# Tuning an antibody against an HxlR-type helix-turn-helix protein

Target, a bacterial HTH hxlR-type domain-containing protein: MTKKISNSEKLFHCPVEATLSQIGGKYKMIILCHLIHDGTLRYNELQKYIPQATAKMLTQQLKELEHDGIIHRKVYPVVPPKTEYSLTERGKTLTDIIHSMRDWGRKYMAGSFEE

Starting antibody Fv: VH: QVQLQESGPGLVAPSQSLSITCTVSGFDSFHLYINWVRQPPGKGLEWLGMIDFWGDEAYNSALKSRLSISKDNSKSQVFLKMNSLHTDDTARYYCARVYMMTMRYWGQGTTVTVSS VL: DIVLTQSPASLSASVGETVTITCRASGNVGNLLAWYQQKQGKSPQLLVYYTQNLADGVPSRFSGSGSGTQYSLKINSLQPDDFGSYYCQHRYGGYTFGGGTKLEIK

The predicted pose of the binder on its target:
């Protein structure tokens, strides 16, 4: 039997493209960085960290990360409703990538960020 | 659920070194990001330094030459060392865990008296 | 290094009064300003983060405000449990606390 996978389904041109298909969203790596530092964060706390993101965009990026198994979403049945996000074990494997992004930013973009 | 407990020597002589251990308990040992803060008797809070998830350290610039912070992730412990103690280093020493860029969780603190 | 100057250093007030404590920064702290309460003999406790957001369990009679270099903590309808010391704090270039404000019962 020939291979069932086409170039348009799951074959990427290189491993970097495959990685970006899961973490390449505008806010995804920013979300993961905050989860690394704080552990569990509520939706409204993520909004405060990323005020430039619309609620629609933030929600979509979180859904994609959850779908890809990178974050875990927990809903509490309280009033008002409470939704929390945390890294999965798969999500924790991205720490070295995020560390390298920090190192590059510190070297080449000094003065552009808060410490 | 997250709890922090400081353990230190109580009484230390001037010119000697201080070592304090912060033990963290709870589910978040992966996210170990700890600050050290002290409070001299009757005075305000003074930030000493921190160690983040990556093991990166930062220190109060006035005290940096006398301070070191380290951690052991396997034991969920963070260590503060201060050299060349003076009597005005007498204070209550706290460890605190960062959350939302603030010190959300605090230990009870441990009192260190520097006296002959 | 950004210095935080709190005023007043101490304040006497009665139960039921409204008080305001101010925190002035020597430079812009970008709304990353927090407030802590410390009761006698206890560890500090977070009240307000990001200038105006109440930490979980903090009564709505507390409110934070400000921007740039000027920040305030307001306590409406003081209760006996509100007396103690209050500290502002920022994190630009490390963590820095204000000098504190002691709130005493009149």
């Amino acid at each position: 039997m020939t291979k069932k996978i086409s170039n348009s389904e799951k074959l990427f041109h290189c491993p970097v493209e495959a990685t970006l298909s899961q973490i390449g969203g505008k806010y995804k790596m920013i979300i993961l960085c905050h989860l690394i530092h704080d552990g569990t964060l509520r939706y409204n706390e993520l909004q405060k960290y990323i005020p430039q993101a619309t609620a629609k965009m933030l929600t979509q990026q979180l859904k994609e990360l959850e779908h890809d198994g990178i974050i875990h979403r927990k809903v509490y049945p309280v009033v008002p409703p409470k939704t929390e996000y945390s890294l999965t074990e798969r999500g924790k494997t991205l720490t070295d990538i995020i560390h390298s992004m920090r190192d590059w930013g510190r070297k080449y973009m000094a003065g552009s960020f808060e410490e | 659920q997250v709890q922090l407990q400081e353990s230190g020597p109580g009484l230390v002589a001037p010119s000697q070194s201080l070592s304090i251990t912060c033990t963290v308990s709870g589910f978040d040992s992966f996210h170990l990001y700890i600050n050290w803060v002290r409070q001299p008797p009757g005075k305000g809070l003074e930030w000493l330094g921190m160690i983040d998830f990556w093991g990166d350290e930062a220190y109060n610039s006035a005290l940096k030459s006398r301070l070191s912070i380290s951690k052991d992730n396997s034991k969920s412990q963070v260590f503060l060392k201060m050299n060349s103690l003076h009597t005005d280093d007498t204070a209550r020493y706290y460890c605190a865990r960062v959350y939302m860029m603030t010190m959300r969780y605090w230990g009870q603190g441990t009192t260190v008296t520097v006296s002959s | 290094d950004i210095v935080l100057t709190q005023s007043p250093a101490s304040l006497s007030a009665s139960v039921g009064e409204t008080v305001t404590i101010t925190c002035r920064a020597s430079g812009n702290v970008g709304n990353l300003l927090a407030w802590y309460q410390q009761k006698q003999g206890k560890s500090p406790q977070l009240l307000v983060y990001y200038t105006q957001n109440l930490a979980d369990g903090v009564p709505s009679r507390f409110s934070g405000s400000g921007s740039g270099t000027q920040y305030s903590l307001k306590i409406n309808s003081l209760q006996p449990d509100d007396f103690g010391s209050y500290y502002c704090q920022h994190r630009y270039g490390g963590y820095t606390f204000g000098g504190g404000t002691k709130l005493e019962i009149k």

The prefixes H: and L: mark the antibody's heavy and light chains, each numbered sequentially; unprefixed residues belong to the target. All structures and binding outcomes here are computed, not measured.

The site is largely helical. Heavy-chain loops CDR-H1 and CDR-H2 meet Ile36, His37 and the stretch from Lys92 to Arg106, while CDR-H3 lies along Asp38 to Tyr49. The light chain reaches Arg42, Lys48 and the C-terminal Glu114 and Glu115. The starting Fv is the initial lead.

## Step 1

The edits are H:F30D, H:H31N, H:W54Q and L:D56E. H:Phe30 rests on Lys92 and Thr95, H:His31 hydrogen-bonds to the backbone of Leu35 and Ile36, H:Trp54 lies between Ile36 and Arg102, and L:Asp56 pairs with Arg42.

Versus the current lead, the variant is predicted to bind far worse. No reliable pose emerges. Replacing three rings with polar groups plausibly removes too much packing surface.

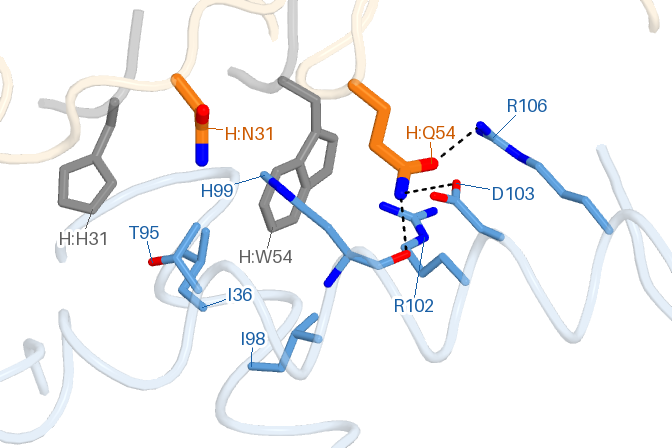
H:W54Q and H:H31N near Ile36, Thr95 and Arg102, with old side chains gray, new ones orange and target residues blue. Each close-up shows one of several predicted models, with close polar atoms joined by dashes; a bond that most other predictions lack is treated as absent in the text.

## Step 2

H:D52S, H:D56S, L:D56N and L:R91S neutralize four charges. Both heavy-chain aspartates pair with Arg102, H:Asp56 also with Arg106, and L:Asp56 with Arg42. L:Arg91 hydrogen-bonds to the Glu115 backbone.

The predicted outcome is a large loss. The binding position is again uncertain, suggesting that these polar links matter collectively.

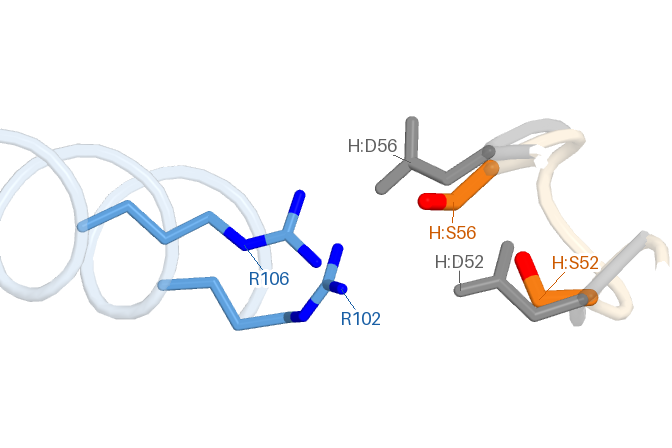
H:D56S and H:D52S beside Arg102 and Arg106, with the variant overlaid on the earlier design's pose.

## Step 3

H:M101K changes a CDR-H3 methionine that packs against Tyr49 and hydrogen-bonds to it through the backbone.

This sequence binds more tightly in the model and becomes the current lead. Lysine keeps the packing, but the hydrogen bond disappears, as does the H:Asp52–Arg102 salt bridge. The contacts do not explain the gain.

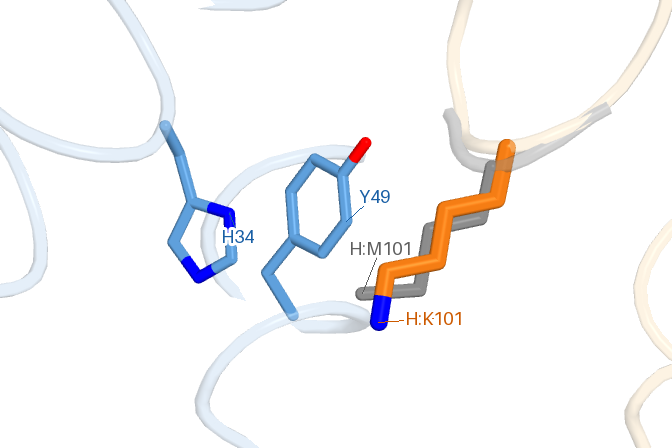
H:M101K beside His34 and Tyr49.

## Step 4

H:F30W, H:Y33H, H:R97K and L:Y49W come together. H:Phe30 touches Lys92 and Thr95, H:Tyr33 touches His37, H:Arg97 bonds to the Asp38 backbone, and framework L:Tyr49 rests on Lys48.

The variant is predicted to perform worse than the current lead. H:Trp30 shifts toward Ile36 and Leu87, and L:Trp49 adds Glu45, but H:His33 only grazes His37. H:Lys97 loses contact, and H:His31 releases Leu35. The extra bulk apparently cannot replace the lost backbone hydrogen bonds.

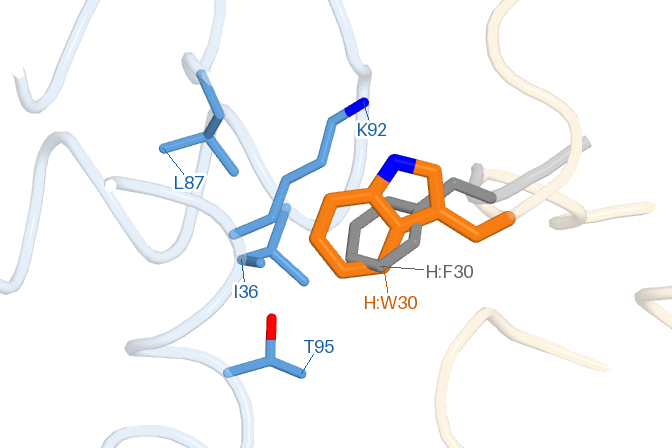
H:F30W among Ile36, Leu87, Lys92 and Thr95.

## Step 5

L:Y49A and L:R91Q replace the ring against Lys48 and the arginine bonded to the Glu115 backbone.

After these edits, the modelled hold is far looser than the current lead's. Neither new residue keeps a stable contact, and packing by H:Phe30, H:Lys101 and L:Asn53 also recedes. The shorter side chains may leave the light chain poorly braced.

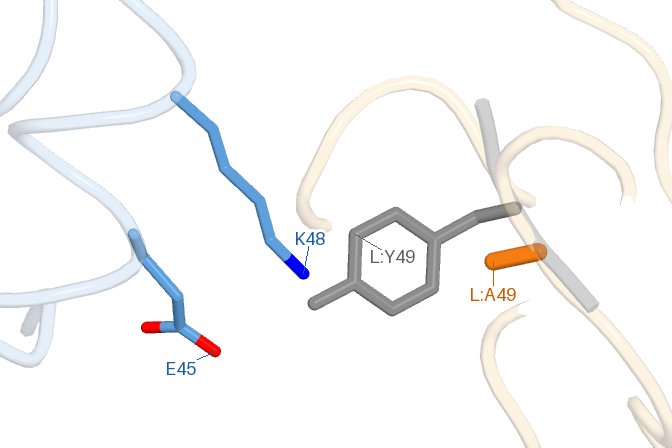
L:Y49A near Glu45 and Lys48.

## Step 6

H:F53V shrinks a CDR-H2 residue lying on Ile36 and Thr95. L:Y92K changes a CDR-L3 residue with no lasting contact in the current lead.

Predicted binding is greatly enhanced, and both edits are carried forward. H:Val53 packs on Ile36 and His37, while L:Lys92 merely brushes Glu115. H:Trp54 switches its hydrogen bonding from His37 to Thr95; H:Asp52 regains Arg102 as H:Asp56 loses Arg106. Valine may let the loop settle better, and lysine may suit the acidic tail, but their contributions cannot be separated.

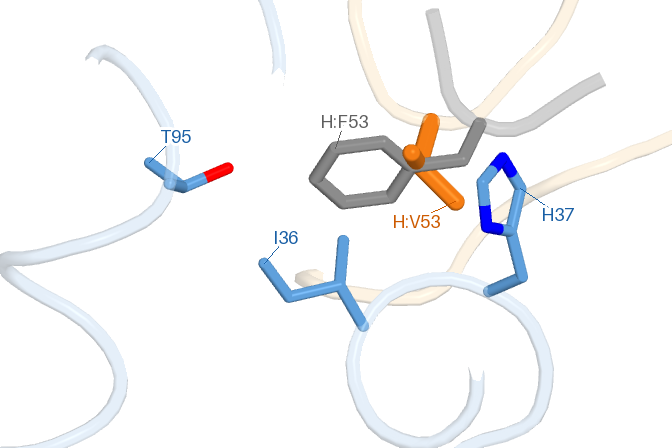
H:F53V beside Ile36, His37 and Thr95.

## Step 7

H:D56E lengthens an acid that bonds to His99 and Arg102 and sits near the like-charged Asp103.

The variant is predicted to bind about as well as the current lead, which stays. Glutamate adds a salt bridge to Arg106 and packing on His99 but remains near Asp103. Its greater flexibility may offset the added contacts.

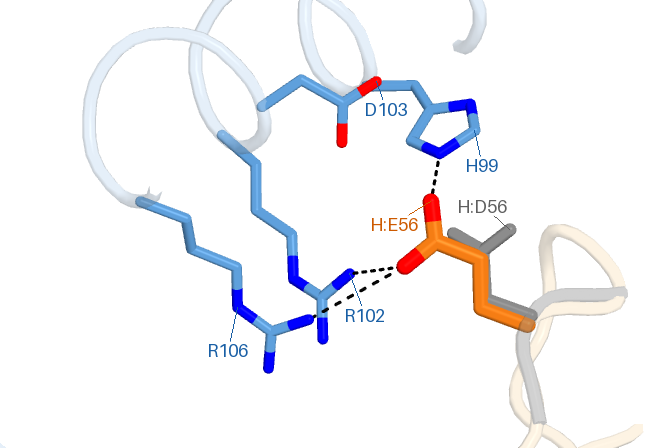
H:D56E among His99, Arg102, Asp103 and Arg106.

## Step 8

H:F30H and H:Y33L alter the CDR-H1 rings that meet Lys92 and Thr95, and His37, respectively.

The computed outcome is a large loss. H:Leu33 still packs on His37, but H:His30 scarcely reaches Lys92. H:Trp54 leaves Ile36, and H:Arg97 moves from the Asp38 backbone to that of His37. The original rings may help position neighboring loops.

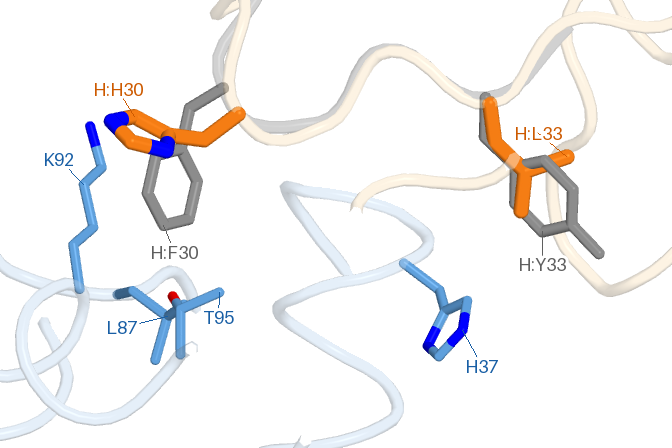
H:F30H and H:Y33L near His37, Lys92 and Thr95.

## Step 9

H:D52S removes an acid paired with Arg102, and L:Y50F removes the hydroxyl from a CDR-L2 ring lying on Tyr49.

Predicted tightness is essentially unchanged, so neither edit is kept here. H:Ser52 loses contact, while L:Phe50 covers both Lys48 and Tyr49. H:Asp56, removed alongside H:Asp52 in step 2, remains and now also pairs with Arg106, which may compensate.

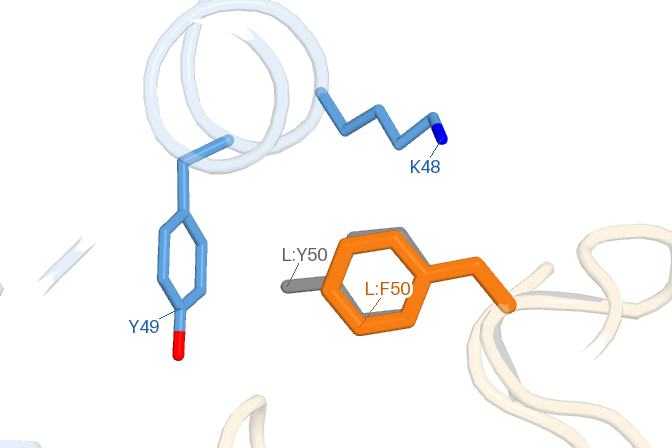
L:Y50F beside Lys48 and Tyr49.

## Step 10

H:W54F replaces the indole that hydrogen-bonds to Thr95 and packs on Ile36, His37, Ile98, His99 and Arg102.

The variant is expected to perform on par with the current lead and is not adopted. Phenylalanine gives up the hydrogen bonds and Ile98 but covers nearly the same patch, suggesting that aromatic packing is what counts.

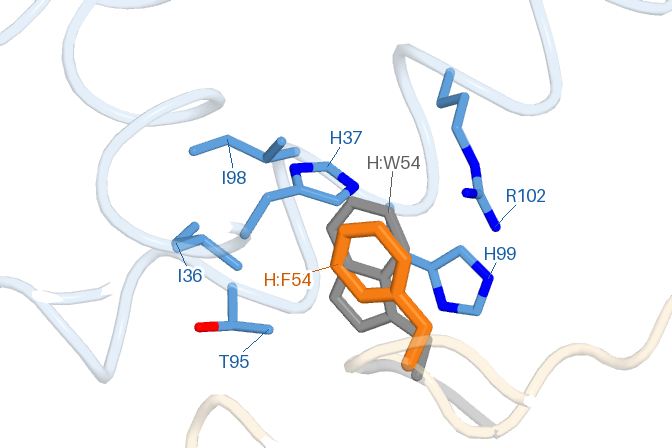
H:W54F among Ile36, His37, Thr95, Ile98, His99 and Arg102.

## Step 11

H:W54Y changes the same indole, alongside L:N31Y, L:Y50F and L:N53D. L:Asn31 has no regular partner, L:Tyr50 lies on Tyr49, and L:Asn53 touches Lys48.

The modelled hold is now tighter, and this variant becomes the current lead. H:Tyr54 retains most of the packing and hydrogen-bonds to His37. L:Tyr31 reaches Glu114, L:Phe50 spans Lys48 and Tyr49, and L:Asp53 forms a salt bridge with Lys48. The new charge pair and added ring contacts are plausible contributors, though none is isolated.

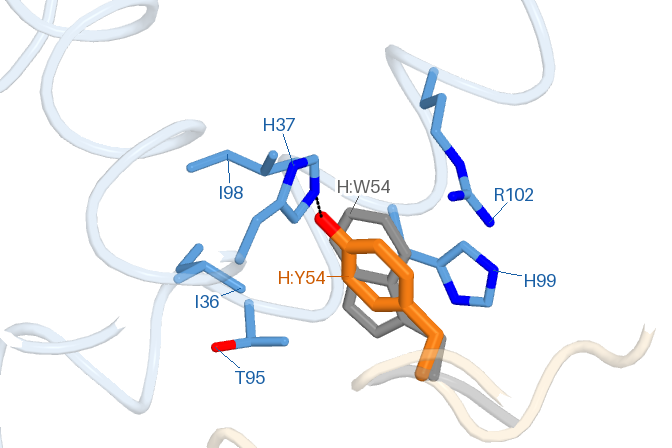
H:W54Y among Ile36, His37, Thr95, His99 and Arg102.

## Step 12

The edits are H:F30K, H:Y33V, H:Y54F and L:Y31K. H:Phe30 rests on Lys92 and Thr95, H:Tyr33 grazes His37, H:Tyr54 hydrogen-bonds to His37, and L:Tyr31 touches Glu114.

Predicted binding is sharply diminished. H:Val33 and H:Phe54 pack on His37, but neither lysine finds a partner, and H:His31 loses Leu35 and Gly39. Phenylalanine was tolerated at H:54 earlier, so suspicion falls elsewhere, including possible repulsion between H:Lys30 and Lys92.

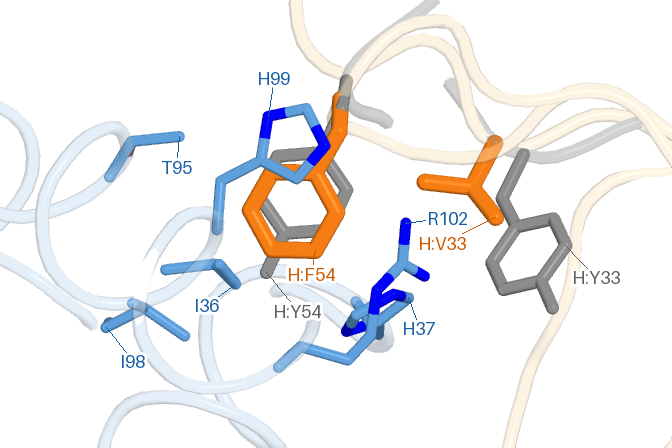
H:Y54F and H:Y33V near Ile36, His37, Thr95 and Arg102.

## Step 13

H:H31T, H:Y54L, H:Y99H and L:D56E are combined. H:His31 grips the Leu35–Ile36 backbone, H:Tyr54 spans Ile36 to Arg102, H:Tyr99 contacts Asp38, Thr40, Leu41 and Glu45, and L:Asp56 pairs with Arg42.

Versus the current lead, the variant is predicted to bind worse. H:Thr31 keeps only Gly39, H:Leu54 only His99 and Arg102, and H:His99 only Glu45. L:Glu56 pairs with Lys82 instead. Thinner coverage around Ile36 to Leu41 is a likely cause.

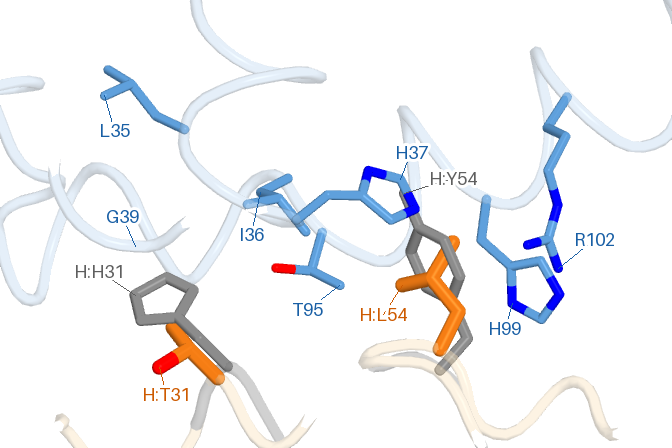
H:Y54L and H:H31T near Leu35, Ile36, Gly39, His99 and Arg102.

## Step 14

L:L32S changes a CDR-L1 leucine that lightly touches Glu114 and Glu115.

The predicted outcome is a wash, and the current lead stays. Serine brushes Glu115, which H:Lys101 now also reaches. The leucine probably contributes little at this edge.

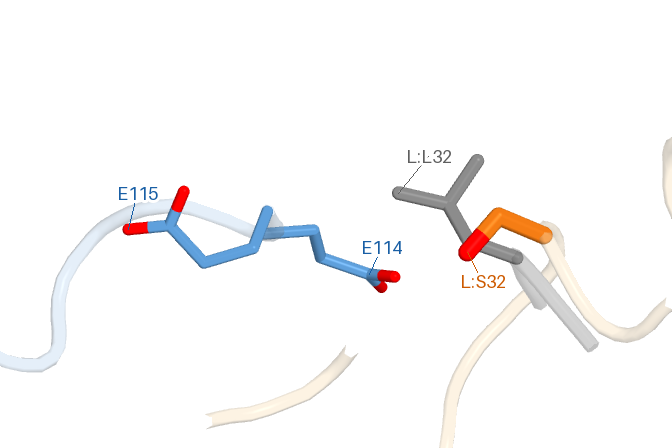
L:L32S beside Glu114 and Glu115.

## Step 15

H:Y99F removes the hydroxyl from a CDR-H3 residue that hydrogen-bonds to Glu45 and the Thr40 backbone and packs on Asp38, Leu41 and Glu45.

This sequence binds with about unchanged tightness in the model, so tyrosine is retained. Phenylalanine preserves the packing without the hydrogen bonds, which perhaps only replace bonds otherwise made with water.

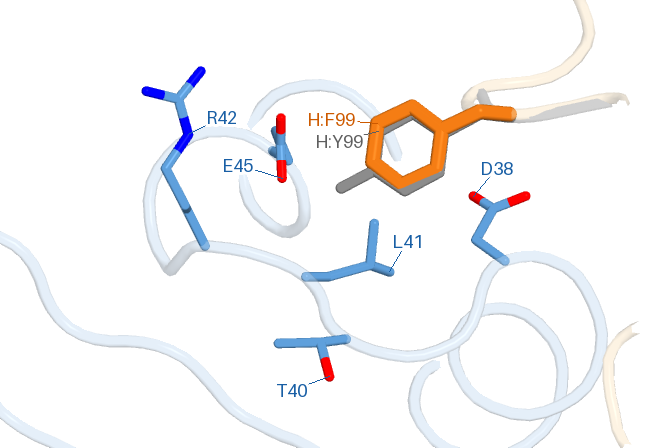
H:Y99F among Asp38, Thr40, Leu41 and Glu45.

## What the target favors

The best design comes from step 11 and carries H:F53V, H:W54Y, H:M101K, L:N31Y, L:Y50F, L:N53D and L:Y92K. It has a confidently modelled interface and is predicted to bind far better than the starting Fv.

Final sequence: VH: QVQLQESGPGLVAPSQSLSITCTVSGFDSFHLYINWVRQPPGKGLEWLGMIDVYGDEAYNSALKSRLSISKDNSKSQVFLKMNSLHTDDTARYYCARVYMKTMRYWGQGTTVTVSS VL: DIVLTQSPASLSASVGETVTITCRASGNVGYLLAWYQQKQGKSPQLLVYFTQDLADGVPSRFSGSGSGTQYSLKINSLQPDDFGSYYCQHRKGGYTFGGGTKLEIK

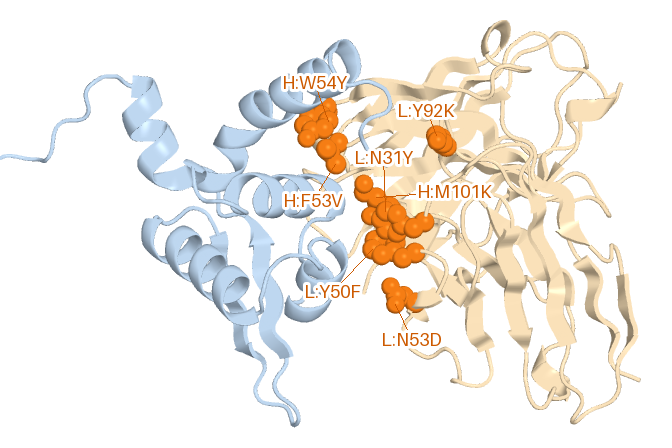
The final complex, with the target pale blue, the binder pale orange and side chains differing from the start as orange spheres.

The predictions favor an aromatic ring at H:54, between Ile36, His37 and the Thr95–Arg102 helix, and another at H:99, over Asp38, Leu41 and Glu45. Hydrogen bonding by either appears optional. Lysine is favored over methionine at H:101, beside Tyr49.

Support elsewhere comes from grouped edits. It points to compact valine at H:53, rings at L:49 and L:50 against Lys48 and Tyr49, and tyrosine at L:31 and lysine at L:92 near the acidic tail. Acids suit the basic residues: H:56 facing Arg102, L:53 facing Lys48 and L:56 facing Arg42. H:His31, H:Arg97 and L:Arg91 supply hydrogen bonds to the target's backbone.

The predictions discourage stripping several charges at once, putting nonaromatic residues at H:54, or replacing H:Phe30, H:Tyr33 or those backbone-binding residues. Every variant that did so fared worse, although each also carried other edits.